Client: A phenylalanine sits in a loop of my target, a DUF2004 domain-containing protein from Streptococcus. How should a 67-residue minibinder engage the site around it?

The target is: MIESKFGELEFDFGYYTKLEVNLFSQSQIVPVDFSAYYENDGITEQQESVYSQFLEEKDKQLEKLQALLIAEFGIESKQRFSLSELYIERTGELAFLFDDSENPDEGIVVQLLPKVLITSQSVYL

The starting binder is: GINVKAAVKRYSDHDEIVKLTIDELFVVINAIFDSHLTDPTLTPADPFAYVRVYKKARKLYKRRLAQ

In silico complex, binder last:
Amino acid sequence: MIESKFGELEFDFGYYTKLEVNLFSQSQIVPVDFSAYYENDGITEQQESVYSQFLEEKDKQLEKLQALLIAEFGIESKQRFSLSELYIERTGELAFLFDDSENPDEGIVVQLLPKVLITSQSVYL
Amino acid sequence: GINVKAAVKRYSDHDEIVKLTIDELFVVINAIFDSHLTDPTLTPADPFAYVRVYKKARKLYKRRLAQ
């Protein structure tokens, strides 16, 4: 557990906090995973910066996420995908992990920052 | 217990980890967690492979329990 500008973070193979996300007009609380290996690794400046940027632009970023899902997978995205977490790499990439009801052993990733990337969880993780 | 280094290498392959049963996933999860706790000075050649396999196994385990 460490103190951060986002509050106290719990460690479990990464530093965790919670975030309320409104997606497809449905609100949920999901974990935010700041990737790390050891409990004493802390979080990087790049992780702090990208999450701060996301929080400043949260509503706009979530609208963008919805538009990307619909453009890539169609209007059934709301029913197909279930948001599981935000995932933040140590080098400052911020992505959303989704469970996929059509491919439950896989799932997808939508990275929003620093640039858009859509791929499978097996490729990204 | 199992050979954690060998398990991490094998289950870094997506096709291998998805074949694991709920019970086998539980074994892998706890073996990685226990190795991290019992020898924090251990410096594996690819430490993020351990984290990746742990998180994938835990995600699959929770998903299959919910079914």
């Amino acid at each position: 557990m460490i103190e951060s500008k986002f509050g106290e973070l719990e460690f479990d193979f990464g530093y965790y906090t919670k975030l309320e996300v409104n997606l497809f007009s449905q609100s949920q609380i999901v974990p935010v995973d700041f990737s790390a290996y050891y409990e004493n690794d802390g979080i990087t400046e790049q992780q702090e910066s990208v999450y701060s940027q996301f929080l400043e632009e949260k509503d706009k970023q979530l609208e963008k996420l919805q538009a990307l899902l619909i453009a890539e997978f169609g209007i059934e995205s709301k029913q197909r995908f279930s948001l599981s977490e935000l995932y933040i790499e140590r080098t400052g990439e911020l992505a959303f992990l989704f469970d996929d009801s059509e491919n439950p052993d896989e799932g997808i990733v939508v990275q929003l920052l620093p640039k858009v990337l859509i791929t499978s969880q097996s490729v990204y993780l | 217990g199992i050979n954690v280094k060998a398990a991490v290498k094998r289950y870094s392959d997506h096709d291998e980890i998805v074949k694991l049963t709920i019970d086998e996933l539980f074994v892998v999860i706890n073996a990685i967690f226990d190795s991290h706790l019992t020898d924090p000075t251990l410096t594996p050649a690819d430490p993020f492979a351990y984290v990746r396999v742990y998180k994938k196994a835990r995600k699959l385990y929770k998903r299959r329990l919910a079914q």

Consultant: That is target F13, which lies near Y37 and Y38. The site also includes the acidic D12, D33, E85, D99 and D105, and the binder meets it mostly with helix 4. The structures here are modeled, so every binding effect is a prediction, not a measurement. Each trial modifies the best design so far, the template, and is compared with it.

Client: What does K55->S do?

Consultant: Binder K55, in helix 4, lies against target F13, hydrogen-bonds to its backbone and forms a salt bridge with D33. The mutation is predicted to diminish binding, so the template stays. The variant has no reliable pose, but serine is probably too short for those contacts, and it lacks the charge.

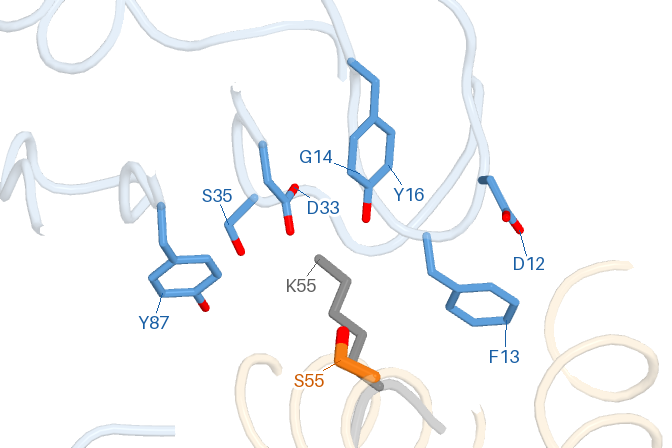
Binder K55->S near target F13 and D33, with the old side chain gray, the new one orange and target residues blue. Here and below, any dashes link polar atoms that lie close in one sampled model; some don't hold up in repeat predictions, and the text doesn't count them.

Client: And H36->E with R64->L?

Consultant: Binder H36, in helix 3, touches target F13, Y37 and Y38 and hydrogen-bonds to the Y37 backbone. Binder R64, in helix 4, pairs with target D105. Predicted binding is weaker, and neither mutation is kept. The new contacts are uncertain. An acid among aromatic rings could be responsible, as could the missing salt bridge.

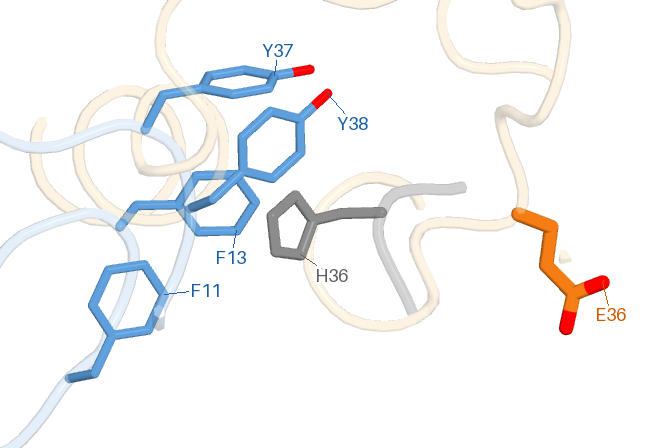
Binder H36->E beside target F13, Y37 and Y38.

Client: What about L60->Y?

Consultant: Binder L60, in helix 4, rests against target D105. The variant is predicted to bind more weakly, so leucine stays. The larger ring may crowd that target loop, though there is no dependable pose to confirm it.

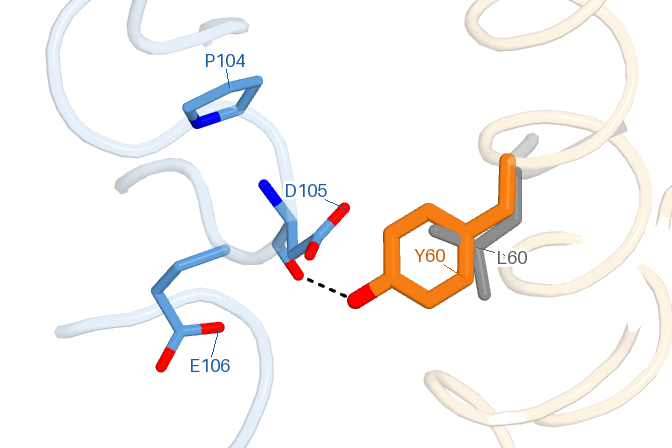
Binder L60->Y beside target P104, D105 and E106.

Client: How does T43->M with K55->T fare?

Consultant: Binder T43, in a loop, only grazes target Y38, while K55 engages target F13 and D33. Together the mutations are predicted to diminish binding and are dropped. The binder's placement is unclear. Losing lysine is the likelier cause, given the serine result, but methionine may contribute.

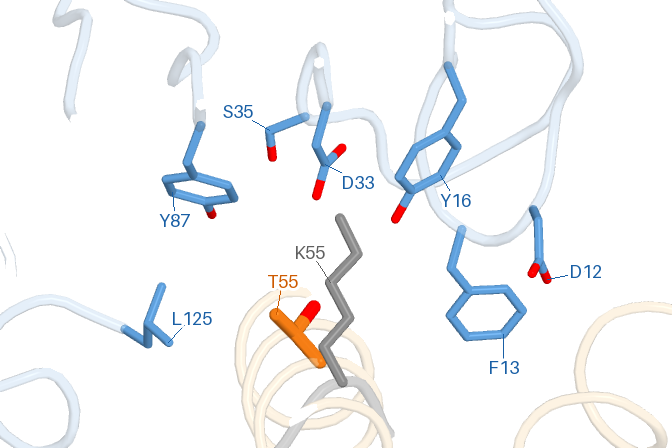
Binder K55->T near target F13, Y16 and D33.

Client: What happens with I32->E?

Consultant: Binder I32, in helix 3, makes only glancing contact with target F13. Predicted binding is weaker, so isoleucine remains. No trustworthy pose emerges, and so slight an original contact does not explain the result.

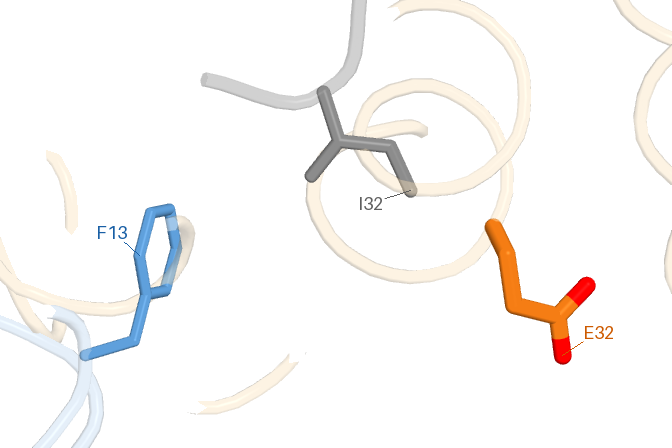
Binder I32->E near target F13.

Client: And K55->G with R63->G?

Consultant: Binder K55 holds target F13 and D33. Farther along helix 4, R63 forms a salt bridge with target D99, touches P104 and hydrogen-bonds to its backbone. This variant is predicted to bind more weakly and is set aside. Its pose is unresolved, but glycines remove both charged side chains and may also loosen the helix.

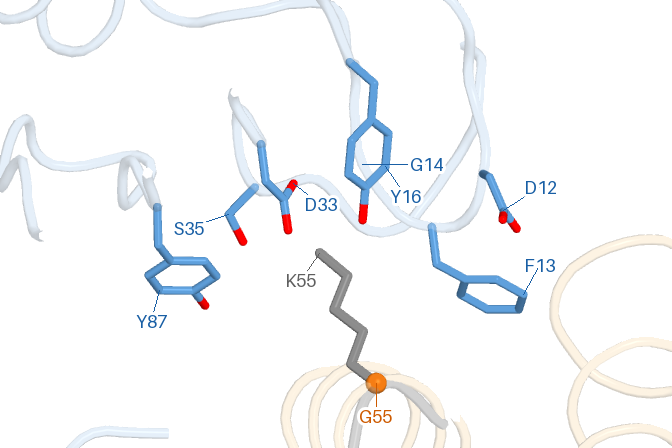
Binder K55->G near target D12, F13 and D33.

Client: What about Y54->T with K55->L?

Consultant: Binder Y54, in helix 4, hydrogen-bonds to target D12 and shares target F13 with its neighbor K55. The pair is predicted to diminish binding, leaving the template as it is. The new contacts cannot be assigned with confidence. Leucine cannot pair with target D33, and threonine lacks tyrosine's reach, so either could matter.

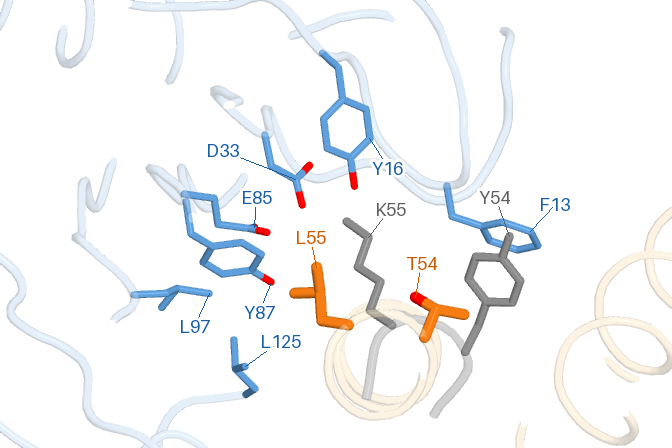
Binder Y54->T and K55->L near target F13, Y16 and D33.

Client: What does K59->V do?

Consultant: Binder K59, in helix 4, hydrogen-bonds to target S84 on a strand. Predicted binding is about the same, and lysine stays. The variant's pose is uncertain, but the result suggests that this hydrogen bond contributes little.

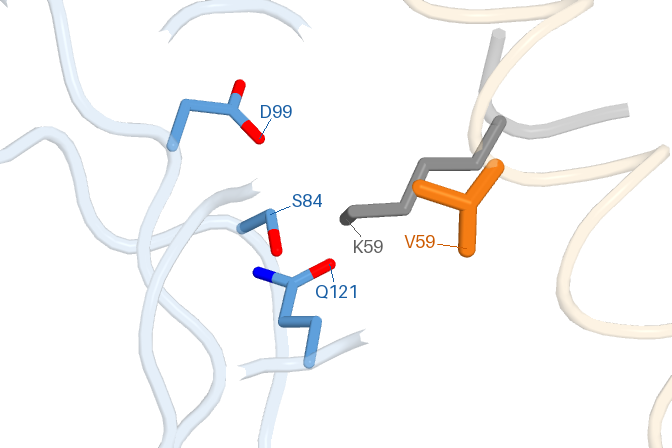
Binder K59->V near target S84, D99 and Q121.

Client: And P47->K?

Consultant: Binder P47, early in helix 4, sits against target Y37. Predicted binding hardly changes, so the mutation is not adopted. Lysine touches target Y38 instead. Hydrogen bonds appear elsewhere to target Q121 and the L125 backbone, while other contacts with Y37, Y38 and R90 disappear, so gains and losses may cancel.

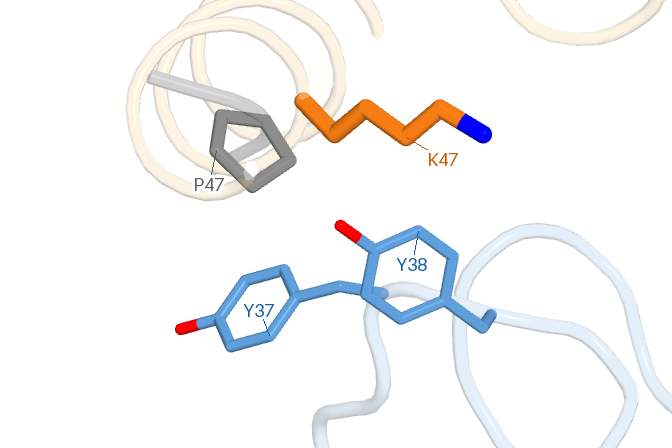
Binder P47->K beside target Y37 and Y38.

Client: How about F48->I with R52->K?

Consultant: Both are in helix 4. Binder F48 touches target A36, Y37 and R90, and binder R52 touches target L125. The pair is predicted to boost binding, and this variant becomes the template. Isoleucine retains only target Y37, and lysine retains L125. Binder P47 shifts to target Y38, binder P44 leaves target Y37, and binder K59 loses its bond to target S84. The smaller side chains may let the helix settle differently, but the contacts give no clear explanation, and neither mutation can take sole credit.

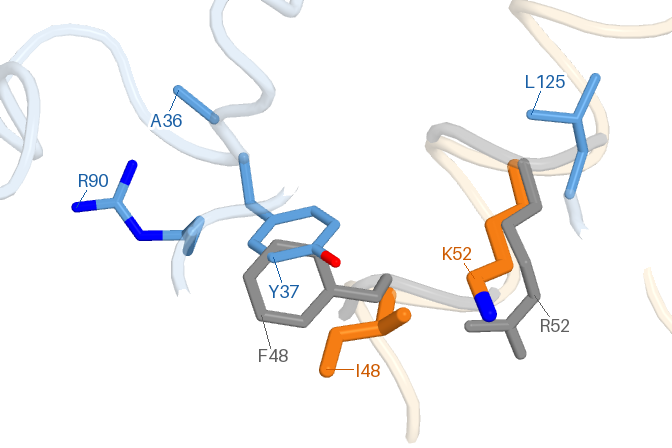
Binder F48->I and R52->K with target A36, Y37, R90 and L125.

Client: What happens with K59->R?

Consultant: In this template, binder K59 forms a salt bridge with target E85. Predicted binding is far stronger with arginine, which joins the template. It bridges both D33 and E85 of the target and lies against L97 and L125. Its broad, flat charged group probably spans the acids while covering the leucines. That would fit the earlier valine result, since lysine may have been making little use of this position.

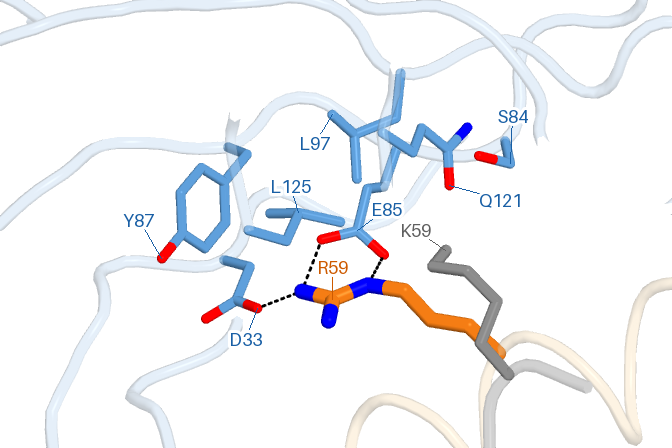
Binder K59->R among target D33, E85, L97 and L125.

Client: And H14->W with P47->V?

Consultant: Binder H14, in helix 2, hydrogen-bonds to target E106 and touches S122, while binder P47 meets target Y38. Predicted binding is essentially unchanged, so the template stands. Tryptophan keeps histidine's partners, reaches target Q121 and bonds to the D105 backbone. Valine stays on target Y38. Binder H36 loses target F13, which may offset the added contacts.

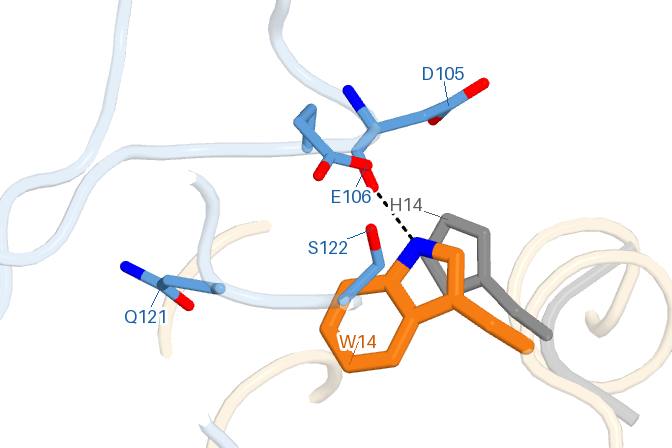
Binder H14->W near target D105, E106, Q121 and S122.

Client: What if P47->V comes with F33->K?

Consultant: Binder F33, in helix 3, leans on target F13, and binder P47 on target Y38. This variant is predicted to bind more tightly, and both mutations enter the template. Lysine forms a salt bridge with target D12, and valine keeps Y38. Binder L37 also reaches target Y38, although binder H36 and K55 stop resting on target F13. The new charge pair is a plausible cause, but no trial tests either mutation alone.

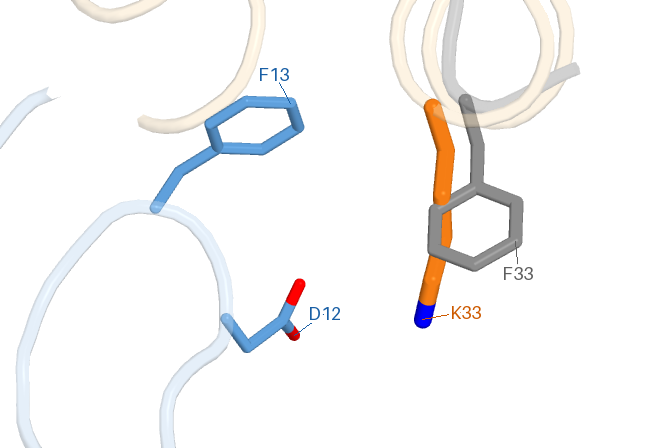
Binder F33->K beside target D12 and F13.

Client: What about R58->N with R59->H?

Consultant: Binder R58, in helix 4, pairs with target D12, while binder R59 engages target D33, E85, L97 and L125. Predicted binding is far weaker, so both arginines stay. Asparagine makes no lasting contact, and histidine touches target E85 and L97 without salt bridges. These shorter, largely neutral side chains probably leave the acids poorly matched, though their shares of the loss cannot be separated.

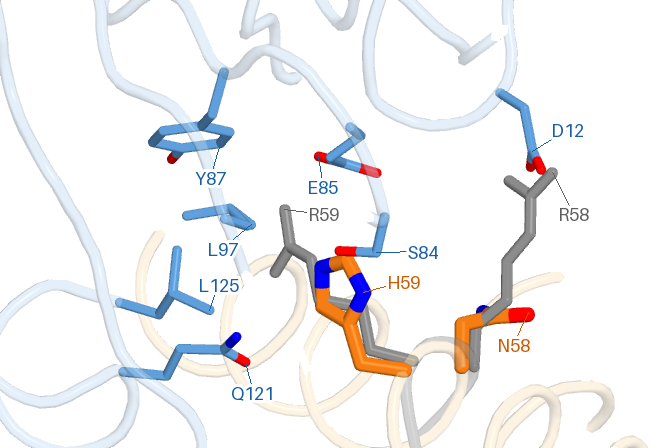
Binder R58->N and R59->H near target D12, E85, L97 and L125.

Client: How does V18->H with L37->I fare?

Consultant: Binder V18, in helix 2, touches target D105, and binder L37, in helix 3, contacts target F13 and Y38. The combination is predicted to diminish binding and is not kept. Histidine adds a hydrogen bond to the target D105 backbone, but isoleucine loses Y38, and contacts with target S122 and Q121 lapse elsewhere. Isoleucine's branching may suit the rings less well, or histidine may displace its neighbors.

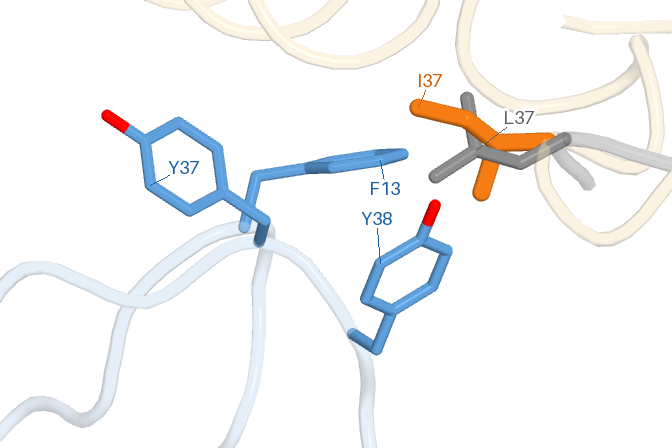
Binder L37->I beside target F13, Y37 and Y38.

Client: And H36->L?

Consultant: In the current template, binder H36 has no persistent contact with the target. The mutation is predicted to boost binding and is carried forward. Leucine settles against target F13, as does binder K55 again. Binder H14 gains a bond to the target D105 backbone, while binder L37 loses target Y38. A nonpolar side chain probably suits the F13 ring, which is consistent with the earlier glutamate variant, although that carried a second mutation.

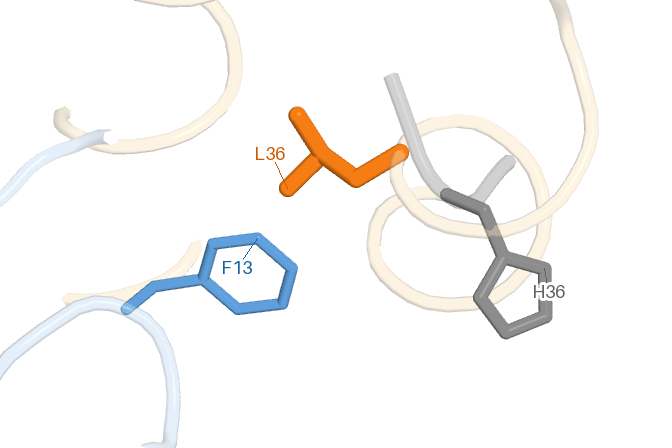
Binder H36->L beside target F13.

Client: Which design comes out best overall?

Consultant: The one from that trial, which is predicted to bind far more tightly than the start. It carries F33->K, H36->L, P47->V, F48->I, R52->K and K59->R.

Its sequence is: GINVKAAVKRYSDHDEIVKLTIDELFVVINAIKDSLLTDPTLTPADVIAYVKVYKKARRLYKRRLAQ

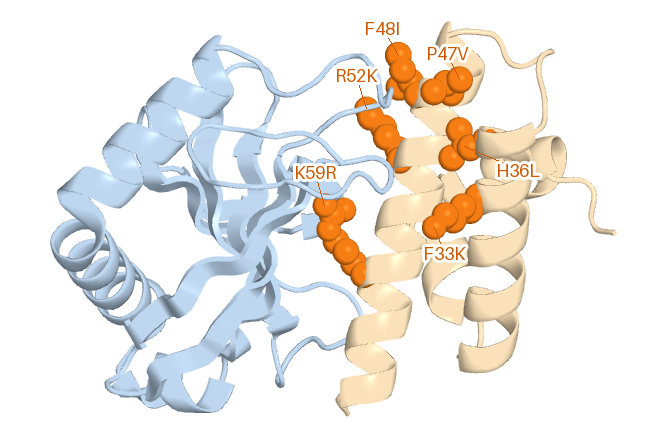
The whole final complex, with the target pale blue, the binder pale orange and side chains that differ from the start as orange spheres.

Client: So what does this target want from a binder?

Consultant: The predictions favor long, positively charged side chains facing its acids. The clearest cases are arginine at binder position 59, spanning target D33 and E85, and lysine at 55, linking target D33 and the F13 backbone. In the confidently modeled final interface, binder K33 and R58 also pair with target D12, and binder R63 and R64 with target D99 and D105, respectively, though none of these is tested alone.

The predictions also favor nonpolar cover for the target's rings. Binder L36, L37, V51 and Y54 surround target F13, while the compact V47 and I48 meet target Y38 and Y37. They argue against shortening or neutralizing the basic side chains at binder position 55 or at 58 and 59 together, and against tyrosine at 60 and glutamate at 32, or possibly at 36. Extra contacts alone, as with tryptophan at 14, need not strengthen predicted binding. The favored pattern is positive charge that reaches the acids, with hydrophobic side chains fitted around target F13.